Engineer: An exposed helical leucine sits amid the site on our target, an antirestriction protein from Neisseria. The binder is a 73-residue minibinder.

The target sequence is: MTNPITQTITMTVVPNSKRPAFLPEKTGAAYLAFETALYGIADNLSRDYDGGYWEFCELSNGGFYCRRDTEDDFDCVSSNGFECRMSADAFGITATLFALNCAMDGQSGATLEKLVDGYYRLRDYAAEHEEATQIFRMID

The starting design is: SLEPYYKELEAIKALDDKAELYDELQTTLDDIIAKEDEVKENVEDPELYEELMEEIDELFEIAYEIIHKIFPH

Folding the sequences together gives this model.
């Protein structure tokens, strides 16, 4: 018996050979602003964040996010006061949503469209995530 | 004909001031991204296309190294 399967958004880790061009492709002229925001936001969200290697994650709907390459969980505090403990994956999704929103500031045209598209495509993935409640309460 | 971008990135890499690095890198990245778009729209020869995109990927690799000078993580 075959269960009907709702099409879901899948994730693929970007291989090392494709990393240098990945973020410029996804963020356009906002690439530097996005990277700046990502690292600053990660620092502000969790005292457990102390740098380290970030994986780039491509979504089947054209969205993306970045996440720490670790099995460790992160104790997080949002600017809205919400506190939770998240996996590295959920922490990465959360930080990326904040960074995309931050990078939109001062942008227009095609760059703004890329950032807005990326933001909502990642939100769609986050809505299906096991830690969706924590993610959406963090970014509220 | 991507040599000017390599020269620009090497000049930026030599800067000591983080604000200057950031501003110069942003300007050069804008130009590289515009060139990448031009290649994607206009270059039909698959071998030339692949060669140009490999060079553009290398330019982004250099830019990535400069970003790590600004944010040492």
């Amino acid at each position: 018996m075959t269960n009907p399967i709702t099409q879901t958004i899948t994730m693929t880790v970007v291989p090392n050979s494709k990393r240098p061009a990945f973020l410029p492709e996804k963020t356009g002229a906002a690439y530097l602003a996005f990277e700046t925001a990502l690292y600053g936001i990660a620092d502000n969200l969790s005292r457990d964040y102390d740098g380290g290697y970030w994986e780039f994650c491509e979504l089947s709907n054209g969205g993306f996010y970045c996440r720490r390459d670790t099995e460790d969980d992160f104790d997080c505090v949002s600017s809205n006061g919400f506190e939770c403990r998240m996996s590295a994956d959920a922490f990465g999704i959360t930080a990326t949503l904040f960074a995309l929103n931050c990078a939109m500031d001062g942008q227009s045209g095609a760059t703004l469209e890329k950032l807005v598209d990326g933001y909502y495509r990642l939100r769609d993935y986050a809505a299906e995530h096991e830690e969706a409640t924590q993610i959406f309460r963090m970014i509220d | 004909s991507l040599e000017p971008y390599y020269k620009e990135l090497e000049a930026i890499k030599a800067l000591d001031d983080k604000a200057e690095l950031y501003d110069e890198l942003q300007t050069t990245l804008d130009d590289i991204i515009a060139k990448e778009d031009e290649v994607k729209e206009n270059v039909e020869d698959p071998e030339l296309y692949e060669e140009l995109m490999e060079e553009i990927d290398e330019l982004f690799e250099i830019a990535y190294e400069i970003i790590h000078k600004i944010f040492p993580h």

How do they meet?

Analyst: Every structure and binding effect we discuss is computed, not measured. That leucine, target Leu32, is surrounded by binder Tyr22, Leu25 and Gln26 from helix 2 and Ile67 from helix 3. Binder Phe60 covers target Pro20, Ala21 and Pro24, while binder Phe71 lies against target Thr36 and Tyr39. Each step is compared with the reference, the best design so far.

Engineer: The first step makes the mutations Leu29Phe in helix 2 and His73Ser in the terminal loop. What happens?

Analyst: Predicted binding is reduced, so the start remains the reference. Leu29 rests against target Tyr31, and His73 against target Gly51. The variant has no reliable placement on the target, so its contacts cannot tell us which mutation is responsible.

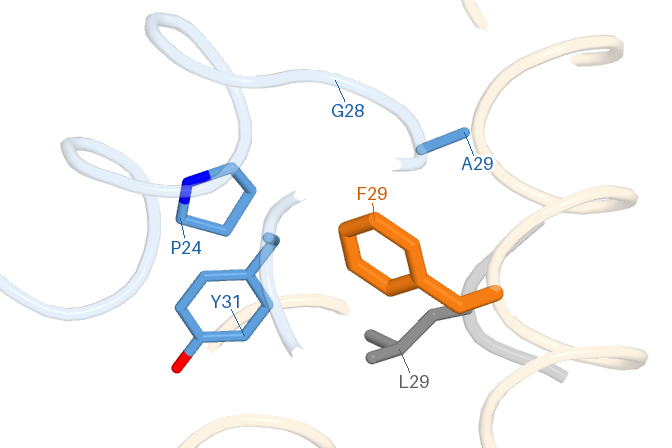
Leu29Phe near target Pro24, Gly28, Ala29 and Tyr31, with the old side chain gray, the new one orange and target residues blue. These views use one predicted model apiece and draw its polar contacts as dashes; the text follows the consensus of the predictions, so the two can differ.

Engineer: What about Ala63Ile, in helix 3?

Analyst: It ranks far higher and becomes the reference. Alanine makes no lasting contact, while isoleucine just grazes target Tyr31. That hardly explains so large a gain. The bigger hydrophobic side chain may fill space beside the ring or steady the binder's own helices.

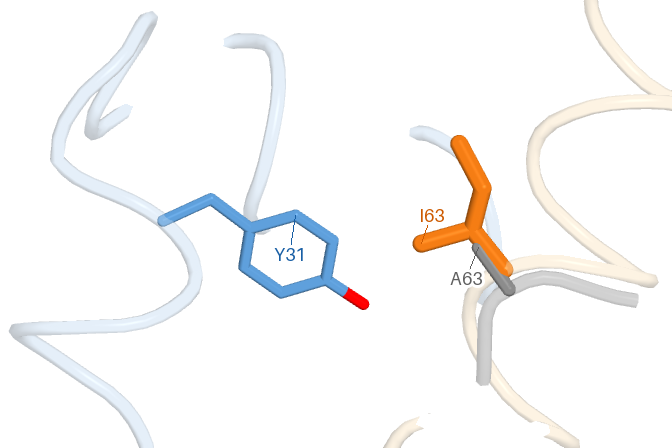
Ala63Ile beside target Tyr31.

Engineer: And Asp30Asn with Glu36Gln, both in helix 2?

Analyst: Predicted binding is improved, and both carry forward. Position 30 only brushes target Ala29 either way. Glu36 sits near another negative charge, target Glu25, whereas neutral Gln36 hydrogen bonds to it. Relief of repulsion is plausible, though neither mutation is tested alone. Elsewhere, binder Leu29 reaches target Leu32, binder His68 bonds to target Tyr39, and binder Tyr64 trades its bond to target Arg19 for contact with target Glu35.

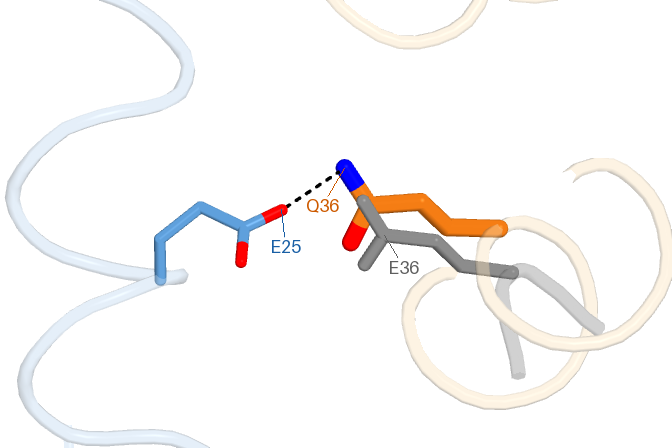
Glu36Gln beside target Glu25.

Engineer: How do Phe60Ile and His68Tyr in helix 3 fare with Phe71Tyr in the loop?

Analyst: They rank far lower and are dropped. In the reference, Phe60 covers the target's proline patch, His68 hydrogen bonds to target Tyr39, and Phe71 touches target Thr36. The variant finds no dependable binding position, and the loss cannot be divided among the mutations.

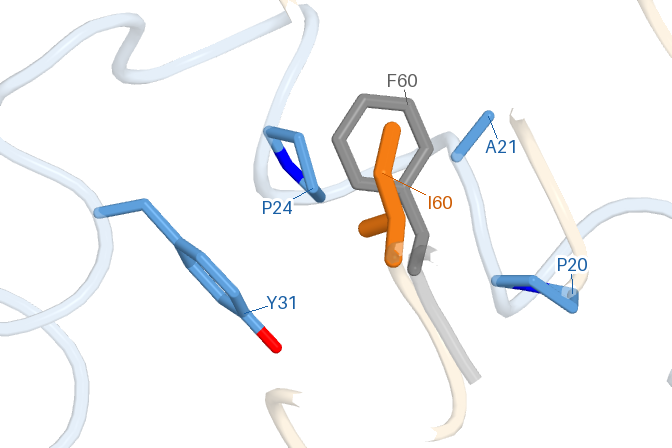
Phe60Ile overlaid on the earlier design's pose, with target Pro20, Ala21, Pro24 and Tyr31.

Engineer: What of Tyr22Phe in helix 2 with Glu61Trp in helix 3?

Analyst: The pair is predicted to be very harmful, so the reference stands. Phe22 still meets target Leu32, but lacks the hydroxyl through which tyrosine bonds to the backbone of target Ala33. Trp61 lies against target Pro20, as glutamate does. The missing bond could matter, as could tryptophan's bulk or the lost charge.

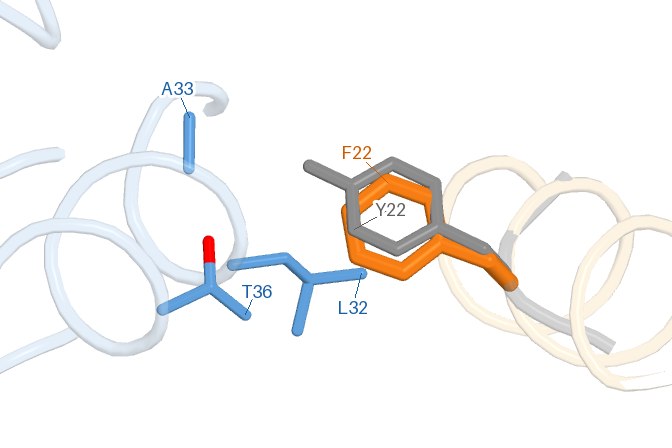
Tyr22Phe with target Leu32, Ala33 and Thr36.

Engineer: The next step combines Gln36Lys, Phe60Val and Ile67Arg.

Analyst: Predicted affinity is much lower, and none is kept. The original residues provide a hydrogen bond to target Glu25, cover for the proline patch and, from Ile67, packing against target Tyr31, Leu32 and Glu35. The new arrangement is too uncertain to read. Valine may be too small for the patch, and charged arginine may sit poorly beside target Leu32.

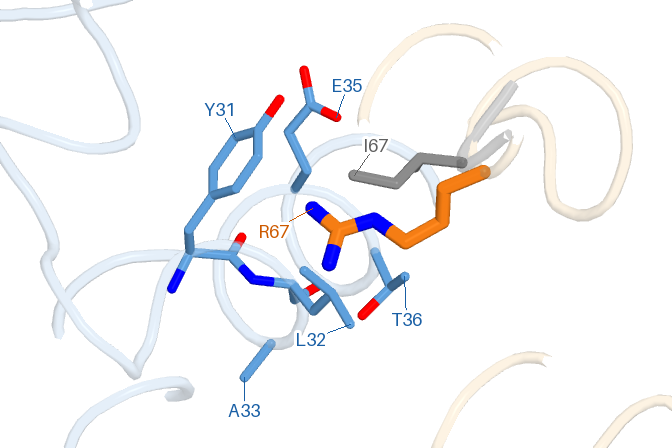
Ile67Arg overlaid on the earlier design's pose, with target Tyr31, Leu32, Ala33, Glu35 and Thr36.

Engineer: What does Glu24Lys do in helix 2?

Analyst: Predicted binding is essentially unchanged, and the reference keeps its glutamate. Neither side chain makes a lasting contact with the target, which probably explains why reversing the charge is tolerated.

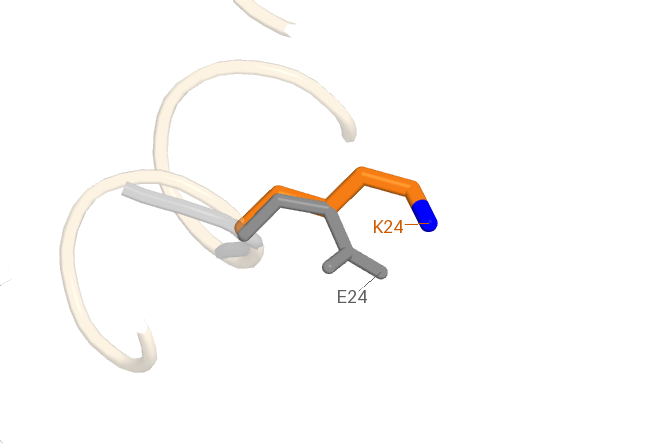
Glu24Lys, with no target residue near enough to draw.

Engineer: How about Leu29Asn and Ile33Val in helix 2, plus Phe71Met?

Analyst: That design ranks far lower and is set aside. In the reference, Leu29 nestles against target Tyr31 and Leu32, Ile33 against target Gly28, and Phe71 against target Thr36. No trustworthy complex emerges for the variant. Introducing a polar amide, shortening a side chain and removing a ring could each weaken hydrophobic packing.

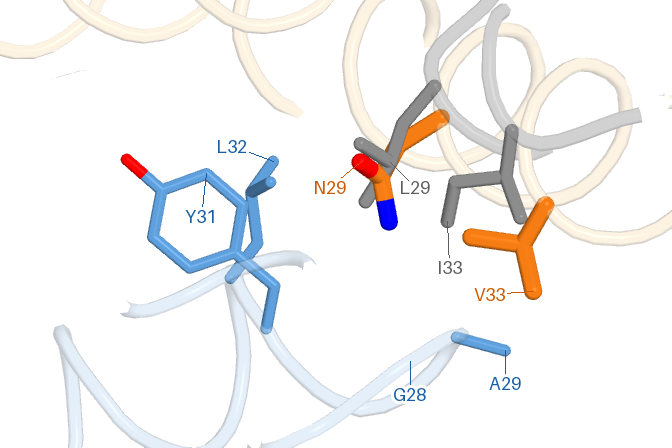
Leu29Asn and Ile33Val with target Gly28, Ala29, Tyr31 and Leu32.

Engineer: And Gln36Ile together with Phe71Tyr?

Analyst: Predicted binding is greatly reduced, so neither stays. Ile36 gives up the bond to target Glu25 and touches target Ala21. Tyr71 moves from target Thr36 to Tyr39 and Gly40, and hydrogen bonds to target Asp43. Other contacts shift too: binder Phe60 exchanges target Ala21 for Tyr31, which binder Ile63 leaves. The new contacts may come at the price of a poorer overall fit.

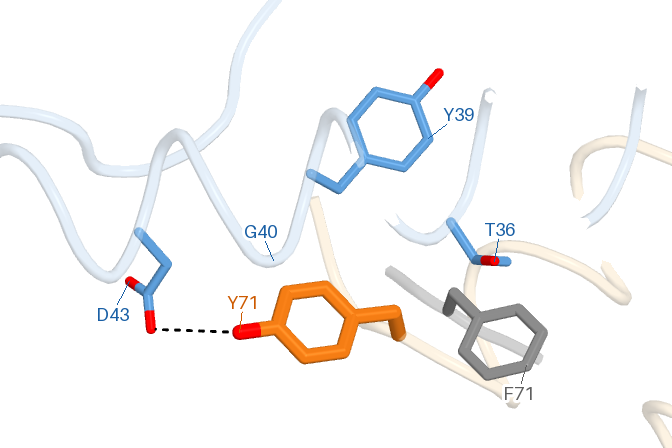
Phe71Tyr with target Thr36, Tyr39, Gly40 and Asp43.

Engineer: What happens with Leu25Phe alone, in helix 2?

Analyst: It is predicted to be very harmful and is discarded. Both side chains contact target Leu32, but with phenylalanine, binder Tyr22 loses its bond to target Ala33, binder Leu29 leaves target Leu32, and binder Ile63 leaves target Tyr31. The ring seems to displace its neighbours, and gains such as binder Tyr64 bonding to target Arg19 apparently do not compensate.

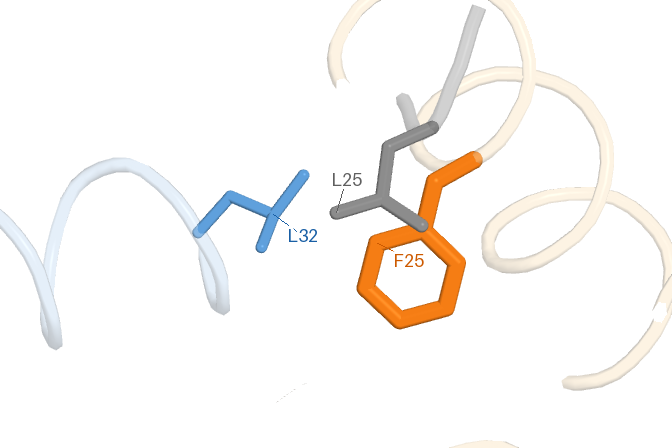
Leu25Phe beside target Leu32.

Engineer: And Phe60Ile by itself?

Analyst: It ranks far lower, leaving the reference as it is. Phenylalanine spans target Pro20, Ala21 and Pro24, while with isoleucine the binder cannot be placed with any certainty. Aromatic faces stack well against proline rings, and a smaller, branched side chain probably cannot substitute. This mutation could suffice to explain the earlier loss with His68Tyr and Phe71Tyr, though that does not clear them.

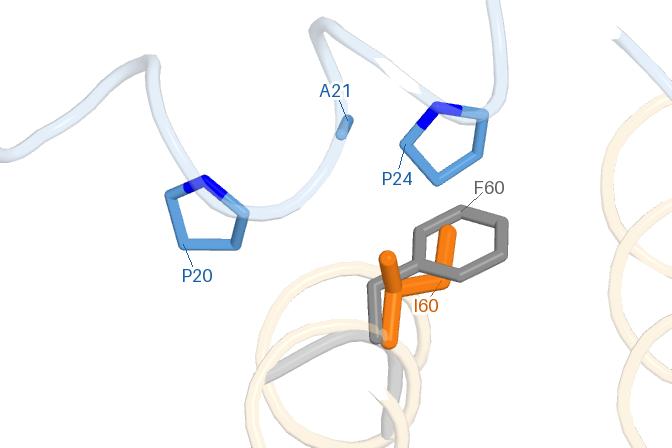
Phe60Ile overlaid on the earlier design's pose, with target Pro20, Ala21 and Pro24.

Engineer: What about Lys40Ser in helix 2 with Tyr64Phe in helix 3?

Analyst: Together they are predicted to be harmless, ranking about the same, and are not adopted. Ser40 loses the salt bridge to target Glu25, and binder Gln36 loses its bond there too. Phe64 moves from target Glu35 to Arg19, Pro20 and Phe56. New packing may offset the lost polar contacts, or neither may count for much.

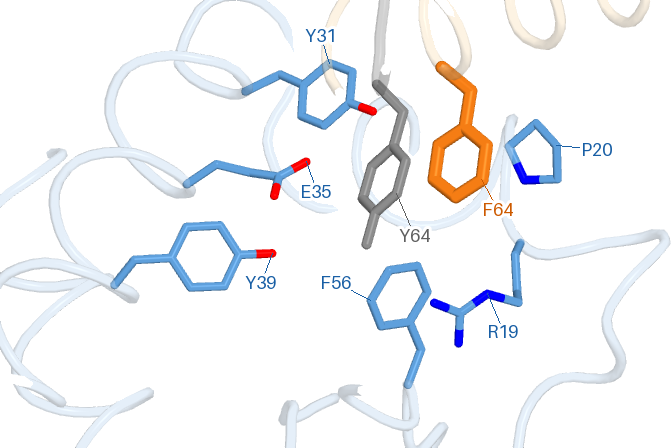
Tyr64Phe with target Arg19, Pro20, Tyr31, Glu35, Tyr39 and Phe56.

Engineer: Now take Glu24Lys and Ala34Pro in helix 2, with Ile67Ala in helix 3.

Analyst: Predicted affinity is higher, and all three enter the reference. Positions 24 and 34 have no lasting target contact before or after. Ile67 presses against target Tyr31, Leu32 and Glu35, whereas alanine only skims Tyr31 and Glu35. Binder Phe71 now reaches target Leu32, and binder Tyr64 bonds to target Arg19 and meets Pro20. Some contacts go, including binder Gln36's bond to target Glu25. Alanine may make room for the rings, or proline, which tends to bend helices, may adjust the fit. Glu24Lys alone changes little, but the other two cannot be separated.

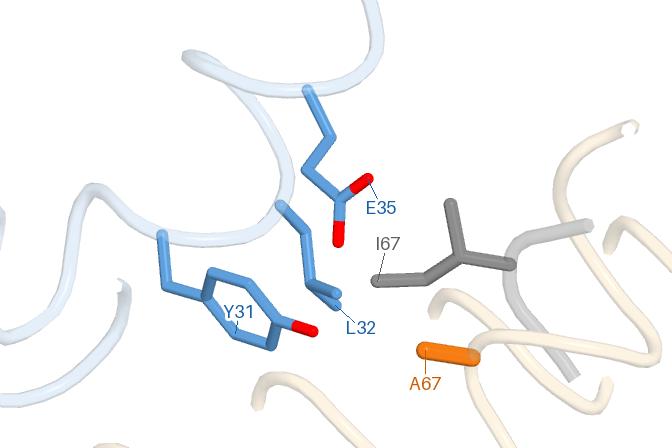
Ile67Ala with target Tyr31, Leu32 and Glu35.

Engineer: How does Leu29Val with Phe60Leu compare?

Analyst: It ranks far lower and is not retained. Leu29 sits against target Leu32, but the shorter valine only brushes target Gly28, Ala29 and Tyr31. Leu60 keeps phenylalanine's partners, target Ala21 and Pro24, though without a flat ring. Binder His73 also loses its bond to target Tyr39. Looser packing at either mutated position could be the cause.

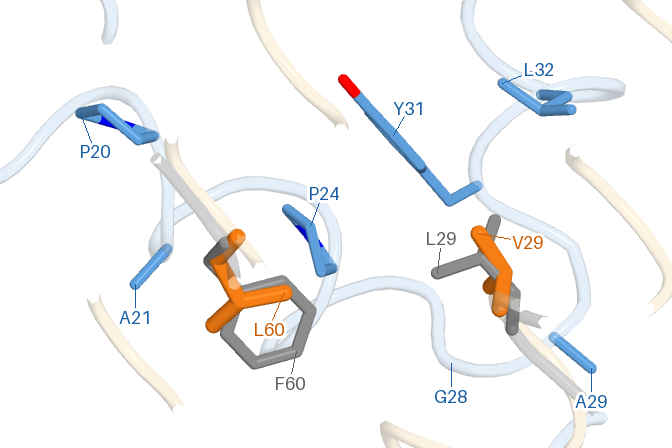
Phe60Leu and Leu29Val with target Pro20, Ala21, Pro24, Gly28, Ala29, Tyr31 and Leu32.

Engineer: What comes of Tyr22Leu, Leu25Ile and Glu61Met?

Analyst: Predicted binding is sharply reduced, and the reference holds. Positions 22 and 25 still touch target Leu32, but the bond to the backbone of target Ala33 disappears. Met61 has only a glancing contact with glutamate's partner, target Pro20, and binder His73 loses its bonds to target Glu35 and Tyr39. Tyr22 and Glu61 again change together, so their effects remain entangled.

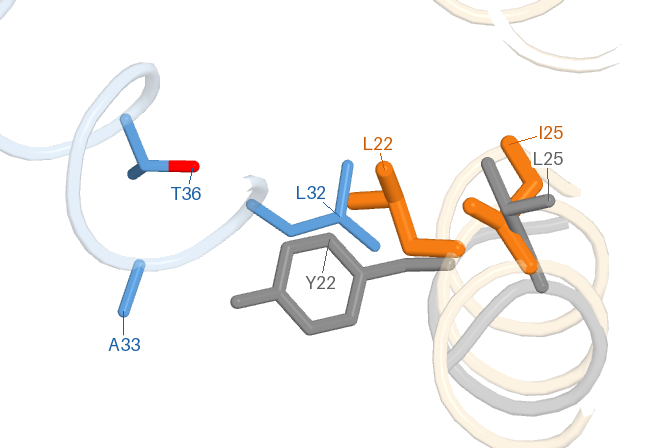
Tyr22Leu and Leu25Ile with target Leu32, Ala33 and Thr36.

Engineer: And Leu29Met with Phe71Gln?

Analyst: Predicted affinity is far lower, so both are dropped. In the reference, Leu29 meets target Leu32, and Phe71 lies across target Leu32, Glu35, Thr36 and Tyr39. The variant has no convincing bound position. Polar glutamine probably replaces that ring poorly, though flexible methionine may contribute.

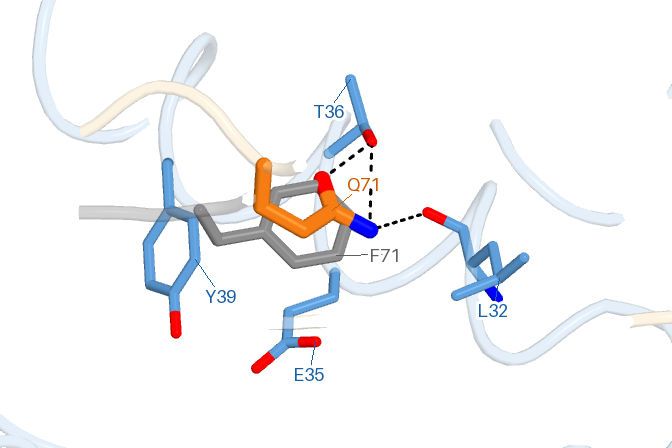
Phe71Gln with target Leu32, Glu35, Thr36 and Tyr39.

Engineer: Which design is best overall?

Analyst: The one carrying Glu24Lys, Asp30Asn, Ala34Pro, Glu36Gln, Ala63Ile and Ile67Ala. It ranks far higher than the start, and its interface is predicted with confidence.

Its sequence is: SLEPYYKELEAIKALDDKAELYDKLQTTLNDIIPKQDEVKENVEDPELYEELMEEIDELFEIIYEIAHKIFPH

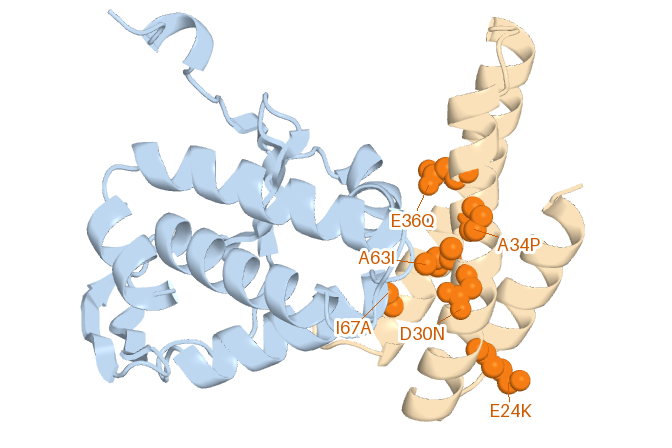
The whole final complex, with the target pale blue, the binder pale orange and side chains that differ from the start as orange spheres.

Engineer: So what does this target want from a binder?

Analyst: The predictions favor a snug hydrophobic collar around target Leu32, built from binder Tyr22, Leu25, Leu29 and Phe71, with the tyrosine also bonding to the backbone of target Ala33. They favor an aromatic ring at binder position 60, over target Ala21 and Pro24, and isoleucine over alanine at 63. Single mutations support Leu25, Phe60 and Ile63, while the case for the others rests on combinations.

At the edge, they favor neutral amides at binder positions 30 and 36 as a pair, removing an acid near target Glu25. Small Ala67 is favored in company with Pro34 and Lys24. Binder Asp37 and Lys40 form salt bridges with target Lys114 and Glu25, and binder Tyr64 and His73 add hydrogen bonds, although Lys40 and the Tyr64 hydroxyl appear jointly dispensable in an earlier reference.

Avoid a bulky ring at binder position 25 and a smaller aliphatic side chain at 60. Be wary, too, of replacing binder Tyr22, Leu29, Glu61 or Phe71, since every combination that does so ranks lower, even when the replacement looks chemically similar.